Antibody variants against a bacterial DUF3788 protein

The target is a bacterial DUF3788 domain-containing protein. Its site spans a helical patch, neighbouring strands and loops bearing aromatic and charged side chains.

Target sequence: MIDIQNKNSSPSLDEIVEYIRNPVFLEFCEDVKIKFNAKEQLDFSSCSWEYGWNVKFKKSGKNLCTIYPREEYFTVLIVVGKKQKEAVEDILSDCSDRIKDVYHQTKEGNGQKWLMIDLEDKDKTYEDVLRLINIRKN

Starting antibody Fv: VH: QVQLVQSGAEVKKPGASVKVSCKAFGYTFTIIRMHWVRQAPGQGLEWVGWIHPFSSSTRYAQKFQGRVTMTRDTSISTAYMELSRLRSDDTAVYYCARMLQGAGFTYFDYWGQGTMVTVSS VL: DIQMTQSPSSVSASVGDRVTIACQASQSIDGDVNWYQQRPGKAPQLLIYKASNLASGVPSRFSGSGSGTDFTLTINSLQPEDFATYYCQQFLLKYYTFGGGTKLEIK

In silico complex, binder last:
Amino acid sequence: MIDIQNKNSSPSLDEIVEYIRNPVFLEFCEDVKIKFNAKEQLDFSSCSWEYGWNVKFKKSGKNLCTIYPREEYFTVLIVVGKKQKEAVEDILSDCSDRIKDVYHQTKEGNGQKWLMIDLEDKDKTYEDVLRLINIRKN
Amino acid sequence: QVQLVQSGAEVKKPGASVKVSCKAFGYTFTIIRMHWVRQAPGQGLEWVGWIHPFSSSTRYAQKFQGRVTMTRDTSISTAYMELSRLRSDDTAVYYCARMLQGAGFTYFDYWGQGTMVTVSS
Amino acid sequence: DIQMTQSPSSVSASVGDRVTIACQASQSIDGDVNWYQQRPGKAPQLLIYKASNLASGVPSRFSGSGSGTDFTLTINSLQPEDFATYYCQQFLLKYYTFGGGTKLEIK
């Protein structure tokens, strides 16, 4: 099993799938790739709150989301900047309570909200995360 | 309105265990990590650890490894901290606090009222 | 673990004074420091986040600065409600460590 916190040992996506042990993660990665024509990129974060290897999905150099591997779930980071704020708030009332609460509880800094959303099932929150990524893409 | 309400004061003997509860109101309990911080009388703040209620994953300060267990019950939006093999220097007020996240920063935005745990023979 | 060394441990000052409280990290933590105020018998309250950002509702007489290992909290024109204990707190490298506190007392 890979050590997600070892900077010197870059994992493959398949090794991250095995680390997480939740088939929803692979489904999510495939949805993001297919729906948004995104490419995955493995990256290592030195930051305090999310130290370790993560999976970024990019389209045309733009980061659409970052995924932090967990055991049996995963966390999706979506950045909502000035360009996305109105579009996100327009769909917010139709999102799951979890998405609404994450949005309202996340503190804005430098004109951005960093939405950290835990996923373990292919449910409404999963679908709403894909909607947020779509807004980020545009 | 976010509120954290803790269980009442406890008096324990050395060698016993204590379990403090923290009930969350006004937000979805599982979206934010819950931290525990203690303060001995006349002393400073000491971080004990956190639990993520989504998954029950935990992180403990090195000092408390092997003596602290953090759990939660999502059906009643309640976090728990259990400290075992108590000694007199565990006498402290124990706070729960939730951690607000932002763009590259984090801090404790809401705190419980504190639970006094007294360990005396 | 990262150690946070706070100085002084206490300071006596008068209303209207300028007070500076220092916090030193055992290794570089960029700007990943918060400052909290605690009044007697109360839970702490946030003053400054990420070294220099004033929390909502905190008076402008409070300011924070520093990076790397050395951080300061400054209170300009001290007011009666500012007599409390102040804690720095780091949020780098998986742990959350408080400084030992600085008690600010009326002279």
């Amino acid at each position: 099993m890979i050590d997600i916190q070892n900077k010197n040992s870059s994992p493959s996506l398949d090794e991250i799938v095995e680390y997480i042990r939740n088939p929803v993660f692979l489904e999510f990665c495939e949805d993001v790739k297919i729906k948004f024509n995104a490419k995955e990129q493995l990256d290592f974060s030195s930051c305090s709150w999310e130290y370790g290897w993560n999976v970024k999905f990019k389209k045309s150099g733009k980061n659409l989301c970052t995924i932090y591997p967990r055991e049996e779930y995963f966390t999706v980071l979506i950045v909502v900047g000035k360009k996305q704020k109105e579009a996100v708030e327009d769909i917010l009332s139709d999102c799951s309570d979890r998405i609404k609460d994450v949005y309202h509880q996340t503190k804005e800094g430098n004109g951005q909200k960093w939405l950290m959303i835990d996923l373990e099932d292919k449910d409404k929150t999963y679908e709403d995360v894909l909607r947020l990524i779509n807004i980020r893409k545009n | 309105q976010v509120q954290l309400v803790q269980s009442g004061a406890e008096v324990k003997k050395p060698g016993a265990s204590v379990k403090v509860s923290c009930k969350a109101f006004g937000y979805t309990f599982t979206i934010i990590r819950m931290h525990w911080v203690r303060q001995a009388p006349g002393q400073g703040l000491e971080w004990v650890g956190w639990i993520h209620p989504f998954s029950s994953s935990t992180r403990y300060a090195q000092k408390f490894q092997g003596r602290v267990t953090m759990t939660r019950d999502t059906s009643i939006s309640t976090a728990y901290m259990e400290l075992s093999r108590l000694r007199s220097d565990d006498t402290a007020v124990y706070y729960c606090a939730r951690m607000l996240q932002g763009a590259g920063f984090t801090y404790f935005d809401y705190w419980g009222q504190g639970t006094m745990v007294t360990v005396s023979s | 673990d990262i150690q946070m060394t706070q100085s002084p441990s206490s300071v006596s000052a008068s209303v209207g004074d300028r007070v500076t409280i220092a916090c030193q990290a055992s290794q570089s933590i960029d700007g990943d420091v918060n400052w909290y105020q605690q009044r007697p018998g109360k839970a702490p309250q946030l003053l400054i986040y990420k070294a220099s950002n004033l929390a909502s509702g905190v008076p402008s007489r409070f300011s924070g600065s520093g990076s790397g290992t050395d951080f300061t909290l400054t209170i300009n024109s001290l007011q009666p409600e500012d007599f409390a204990t102040y804690y720095c707190q780091q949020f780098l490298l998986k742990y959350y460590t408080f400084g030992g506190g600085t008690k600010l007392e009326i002279k």

All structures and changes in binding described here are predicted by computer, not measured. Numbering is sequential along each chain. Antibody residues are marked heavy or light, and all others belong to the target. The starting design is the first running best.

1. What does heavy F105S do, replacing a ring that rests on target Lys107 and Gly109? Result: It comes out far behind in the prediction and is dropped. No reliable binding pose emerges, probably because the small, polar serine cannot cover the loop as the ring does.

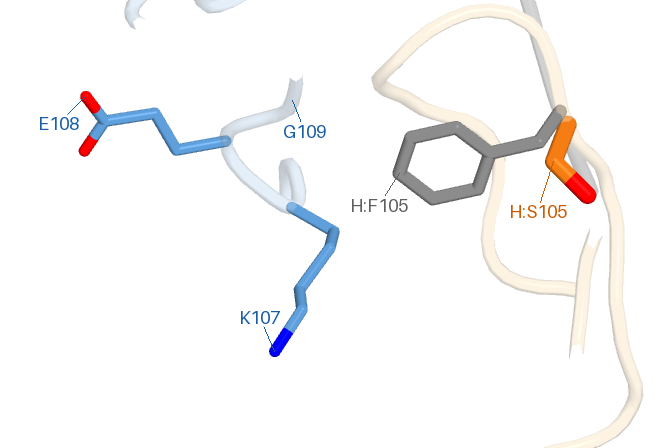
Heavy F105S is overlaid on the earlier pose, with the old side chain gray, the new one orange, and target Lys107, Glu108 and Gly109 blue. Only one of the repeated predictions is pictured each time, with dashes for its possible hydrogen bonds; the text follows the consensus of the predictions, so the two can differ.

2. How does heavy A103Y fare, where alanine sits against target Gly109 and Trp114? Result: It is expected to reduce affinity sharply. The antibody's placement becomes uncertain, suggesting that a space suited to a methyl group poorly accommodates tyrosine.

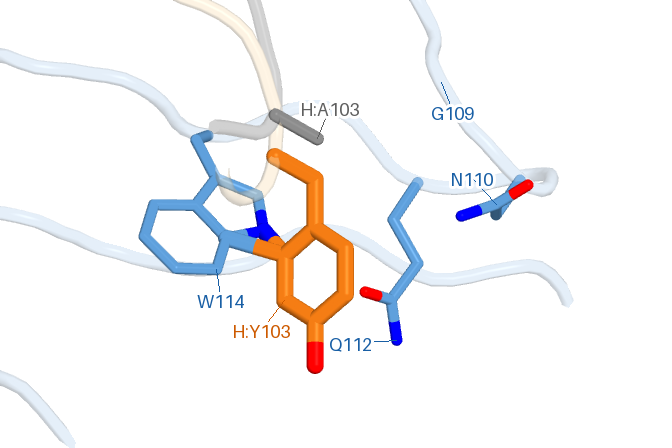
Heavy A103Y is shown with target Gly109, Asn110 and Trp114.

3. What follows from heavy G102V/light K94L, when the glycine only grazes target Lys107 and Trp114, and the lysine Gln5 and Ser48? Result: The pair is expected to hurt badly. No dependable complex is modelled. Valine may restrict the loop, or the lysine's charge may be missed, but the effects cannot be separated.

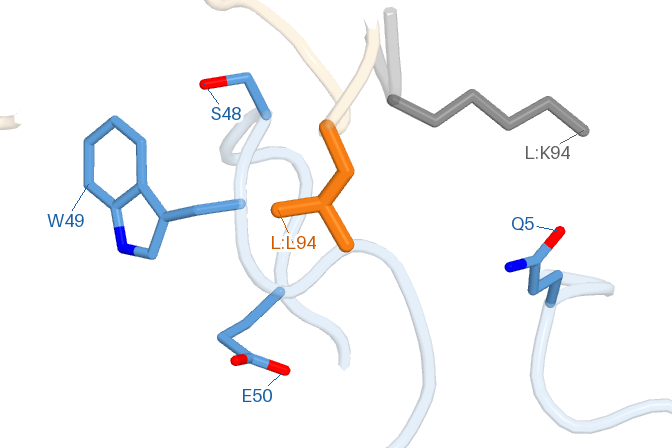
Light K94L is overlaid on the earlier pose near target Ser48, Trp49 and Glu50.

4. What about heavy G104I, at a glycine that brushes target Trp49 and Trp114? Result: The prediction puts it far behind, so the start remains the running best. No clear pose is found. Glycine may allow a turn or close approach in CDR-H3 that branched isoleucine prevents.

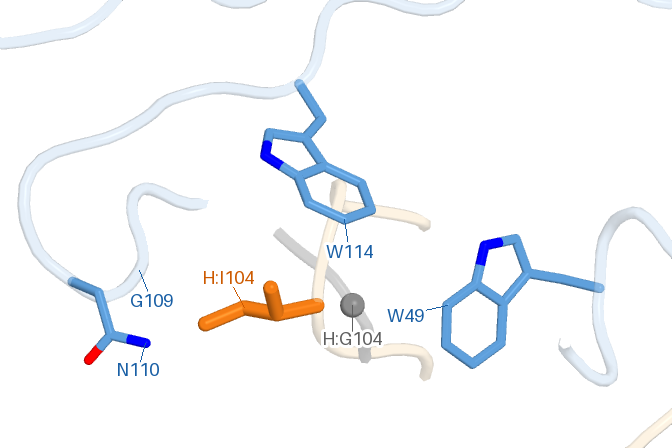
Heavy G104I is overlaid on the earlier pose near target Trp49 and Trp114.

5. How does heavy F54R/L100H compare, given that phenylalanine touches target Tyr73, Arg98, Asp118 and Glu120, and leucine touches Lys107? Result: It is expected to reduce affinity greatly and is set aside. The model cannot place it reliably. Both mutations make nonpolar contacts polar, and either could be responsible.

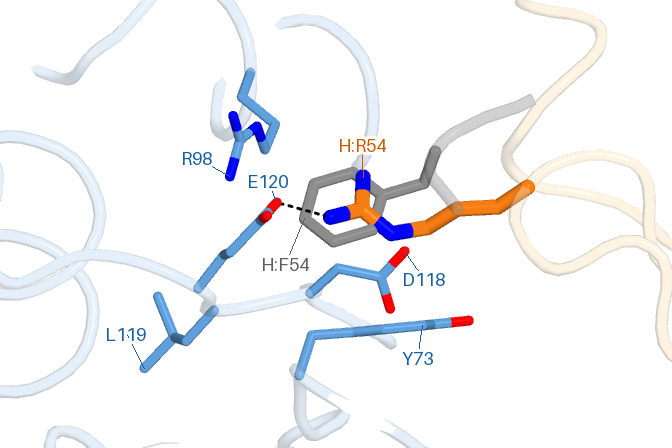
Heavy F54R appears among target Tyr73, Arg98, Asp118 and Glu120.

6. What happens with light A55E, at a CDR-L2 alanine with no lasting target contact? Result: It is expected to enhance affinity and becomes the running best. The glutamate forms a salt bridge with target Lys107, the likely source of the gain. Elsewhere, light Lys94 replaces heavy Arg33 as the partner of target Glu50, and backbone hydrogen bonds from heavy Thr30 and light Phe91 disappear.

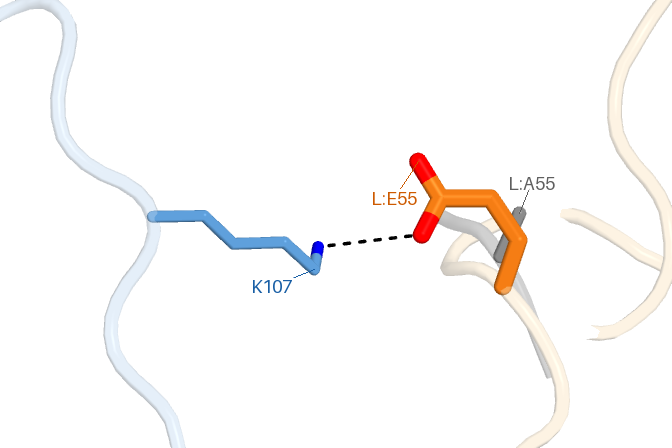
Light A55E is shown with target Lys107.

7. Where does heavy F54Y/A103Y land, altering the ring on the target's Tyr73 patch and the alanine on Trp114? Result: It comes out far behind in the prediction, with no convincing pose. Heavy A103Y may account for this, as in round 2, so the added hydroxyl at heavy position 54 cannot be judged.

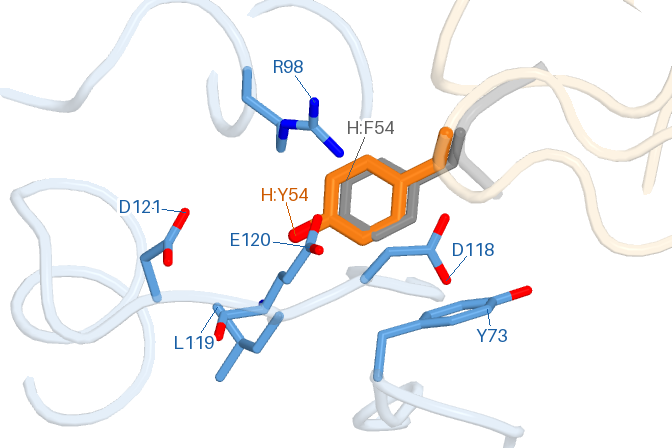
Heavy F54Y appears with target Tyr73, Arg98, Leu119 and Glu120.

8. What does heavy I31Y/F105I do, where isoleucine lies on target Arg98, Asp101, Val102 and Gln105, and phenylalanine on Lys107? Result: It is expected to hurt severely and is dropped. The binding geometry is unresolved. Tyrosine may crowd the helix, or the new isoleucine may be a poor substitute for a flat ring.

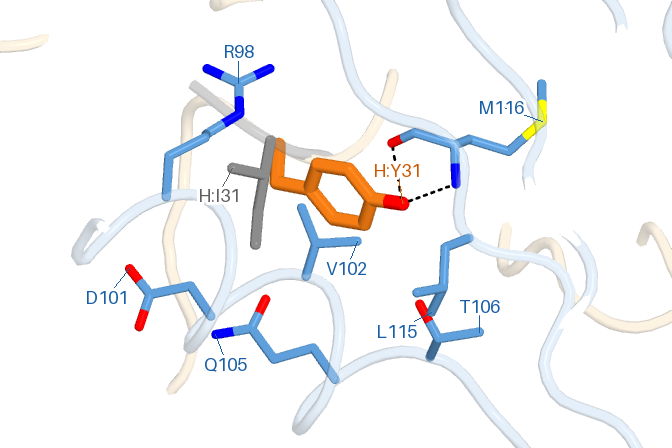
Heavy I31Y is drawn beside target Arg98, Asp101, Val102 and Gln105.

9. How does heavy T30E/R33Y fare, when threonine hydrogen-bonds to target Arg98 and arginine sits near target Arg70? Result: It comes out ahead in the prediction, and both mutations carry forward. Glutamate rests against target Arg98 without a salt bridge, while tyrosine has no consistent contact. Relief of repulsion between positive charges near Arg70 is plausible, though neither mutation is tested alone here.

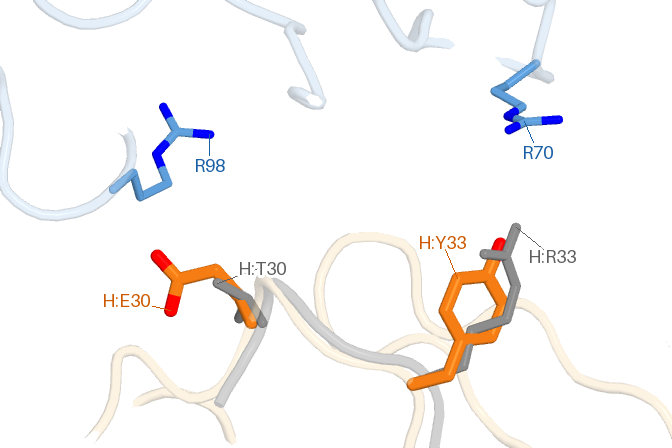
Heavy T30E/R33Y is shown with target Arg70 and Arg98.

10. What comes of heavy I31R/A103D, replacing the isoleucine on the target helix and the alanine on Trp114? Result: The pair is expected to reduce affinity steeply. No trustworthy pose remains, perhaps because a charge at either closely packed position is costly to remove from water.

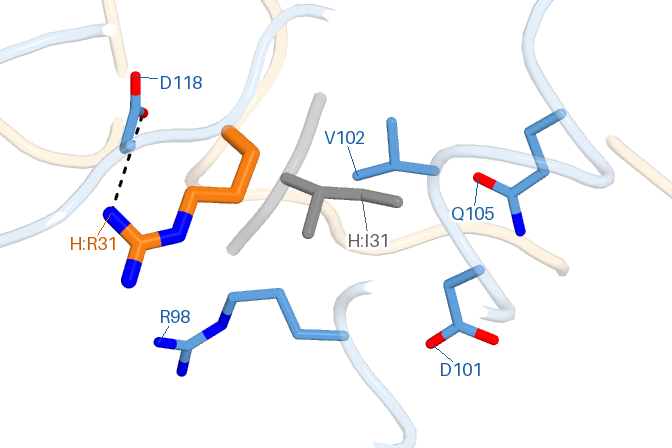
Heavy I31R appears beside target Arg98, Asp101, Val102 and Gln105.

11. What about heavy A103F/light K94V, where alanine meets target Trp114, and lysine lies on Trp49 and pairs with Glu50 near Arg70? Result: It falls far behind in the prediction and is not kept. Both new side chains still touch their tryptophans, but the salt bridge is gone, and heavy Gln101 and heavy Tyr107 lose contacts with target Lys107. The missing charge, a displaced CDR-H3 or both could explain it.

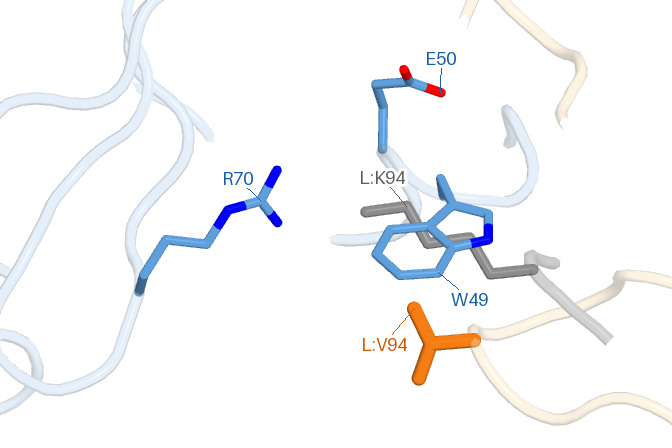
Light K94V is drawn with target Trp49, Glu50 and Arg70.

12. How does heavy E30T/light Y96V compare, undoing the glutamate on target Arg98 and shrinking a tyrosine with no regular target contact? Result: It is expected to help and becomes the running best. Threonine only skims target Arg98 and Asp118, and valine makes no steady contact, so neither directly explains the gain. The loops may settle differently: heavy His35 now meets target Trp49, heavy Tyr27 meets Gln105 and heavy Phe54 meets Arg98, although hydrogen bonds to Tyr73 and Lys107 are lost.

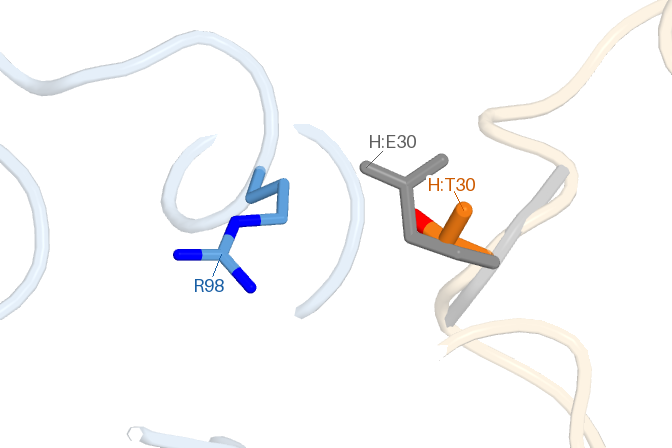
Heavy E30T is shown beside target Arg98.

13. What does heavy F54W/light D32I do, where phenylalanine covers the target's Tyr73 patch and aspartate hydrogen-bonds to Ser48? Result: It is expected to hurt greatly. Tryptophan keeps most of the ring's contacts, apart from Leu119, but isoleucine leaves Ser48, and light Lys94 loses Trp49 and Glu50. A looser hold on that target loop may be the cause, though the larger ring could contribute.

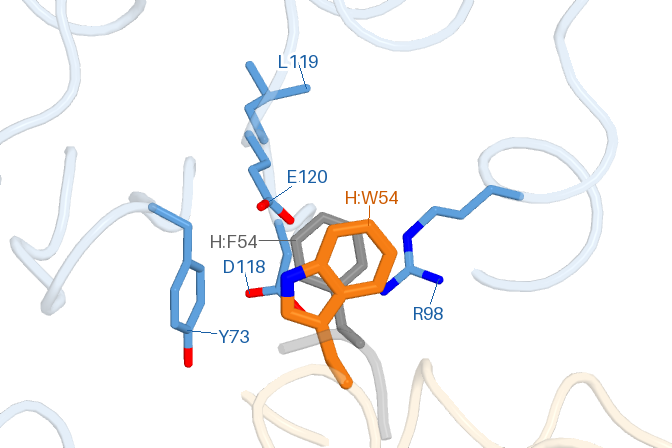
Heavy F54W appears among target Tyr73, Arg98, Asp118, Leu119 and Glu120.

14. Where does heavy S55W land, enlarging a CDR-H2 serine that touches target Tyr73? Result: The prediction places it far behind. Tryptophan reaches Glu120 and hydrogen-bonds to Asp118, but heavy His52 loses Tyr73, heavy Tyr27 loses Gln105, and heavy Thr28 loses its backbone bond to Asp101. The bulk seems to gain local contacts at its neighbours' expense.

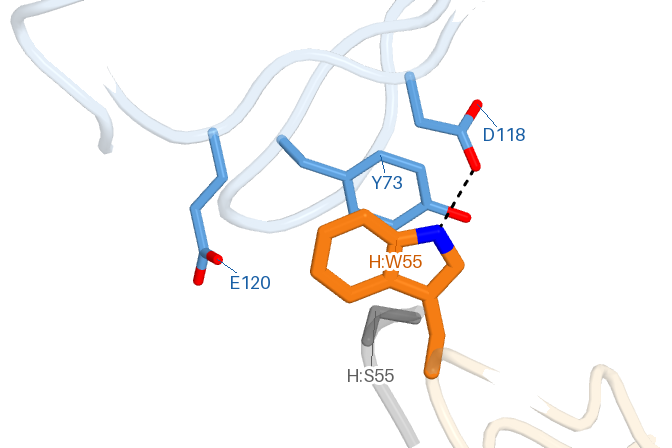
Heavy S55W is drawn with target Tyr73, Asp118 and Glu120.

15. What follows from heavy I31K/I32D, when both isoleucines touch target Gln105 and the first also meets Asp101 and Val102? Result: It is expected to reduce affinity substantially, and no pose is well supported. Charged side chains probably suit this packing poorly, even with an acidic target residue nearby.

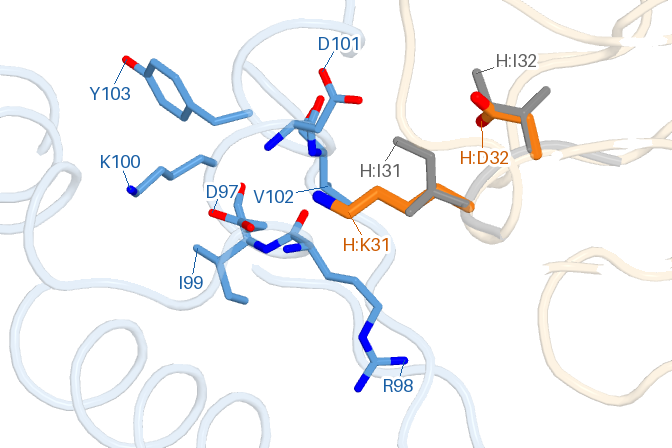
Heavy I31K/I32D is overlaid on the earlier pose near target Arg98, Asp101 and Val102.

16. How does heavy Y27R/light K94Y fare, where tyrosine touches target Gln105 and lysine bonds to Glu50 and the Trp49 backbone? Result: It comes out far behind in the prediction and is dropped. Arginine forms a salt bridge with Asp101 and the new tyrosine hydrogen-bonds to Arg70, but the pose shifts, costing heavy-chain packing on Val102 and Trp49. The new bonds apparently cannot offset this and the lost Glu50 pairing.

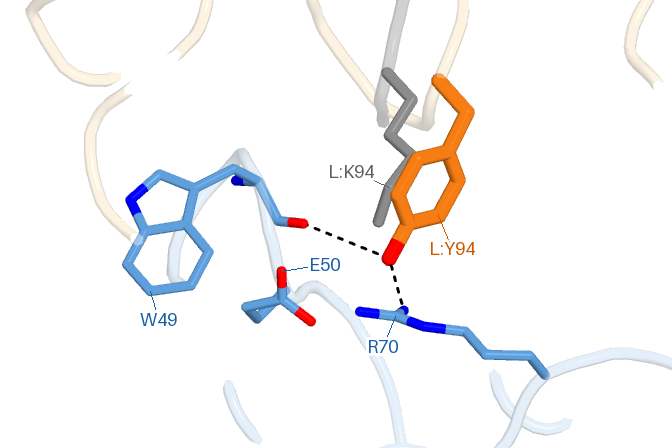
Light K94Y is shown with target Trp49, Glu50 and Arg70.

The overall best is the round 12 design, carrying heavy R33Y and light A55E/Y96V. It comes out far ahead of the start in the prediction, with a confidently modelled interface.

Final sequence: VH: QVQLVQSGAEVKKPGASVKVSCKAFGYTFTIIYMHWVRQAPGQGLEWVGWIHPFSSSTRYAQKFQGRVTMTRDTSISTAYMELSRLRSDDTAVYYCARMLQGAGFTYFDYWGQGTMVTVSS VL: DIQMTQSPSSVSASVGDRVTIACQASQSIDGDVNWYQQRPGKAPQLLIYKASNLESGVPSRFSGSGSGTDFTLTINSLQPEDFATYYCQQFLLKYVTFGGGTKLEIK

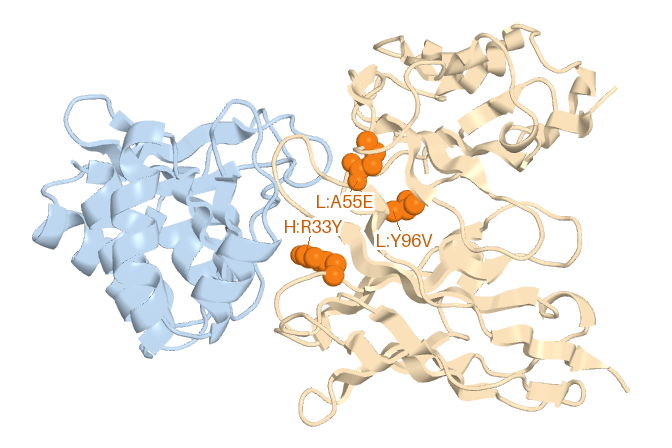
The whole final complex shows the target in pale blue, the antibody in pale orange, and side chains that differ from the start as orange spheres.

Against this target, the predictions favor close-fitting nonpolar side chains supported by well-placed charges. The helix takes isoleucines at heavy 31 and 32, with heavy Thr28 hydrogen-bonding to Asp101. The Tyr73 and Asp118 patch takes heavy His52, heavy Phe54 and a small residue at heavy 55. Near Trp114 and Gly109, the preferred heavy-chain run is compact Ala103, flexible Gly104 and aromatic Phe105, each supported by a single mutation.

Among charges, the clearest predicted preference is glutamate at light 55, facing target Lys107. Evidence from paired mutations is less certain, but favors light Lys94 opposite Glu50, light Asp32 at Ser48, a smaller residue at light 96, and neutral tyrosine at heavy 33, which rests on Trp49 in the final model. The predictions argue against bulk at heavy 55, 103 and 104, charges in place of nonpolar packing, and new contacts that displace existing ones.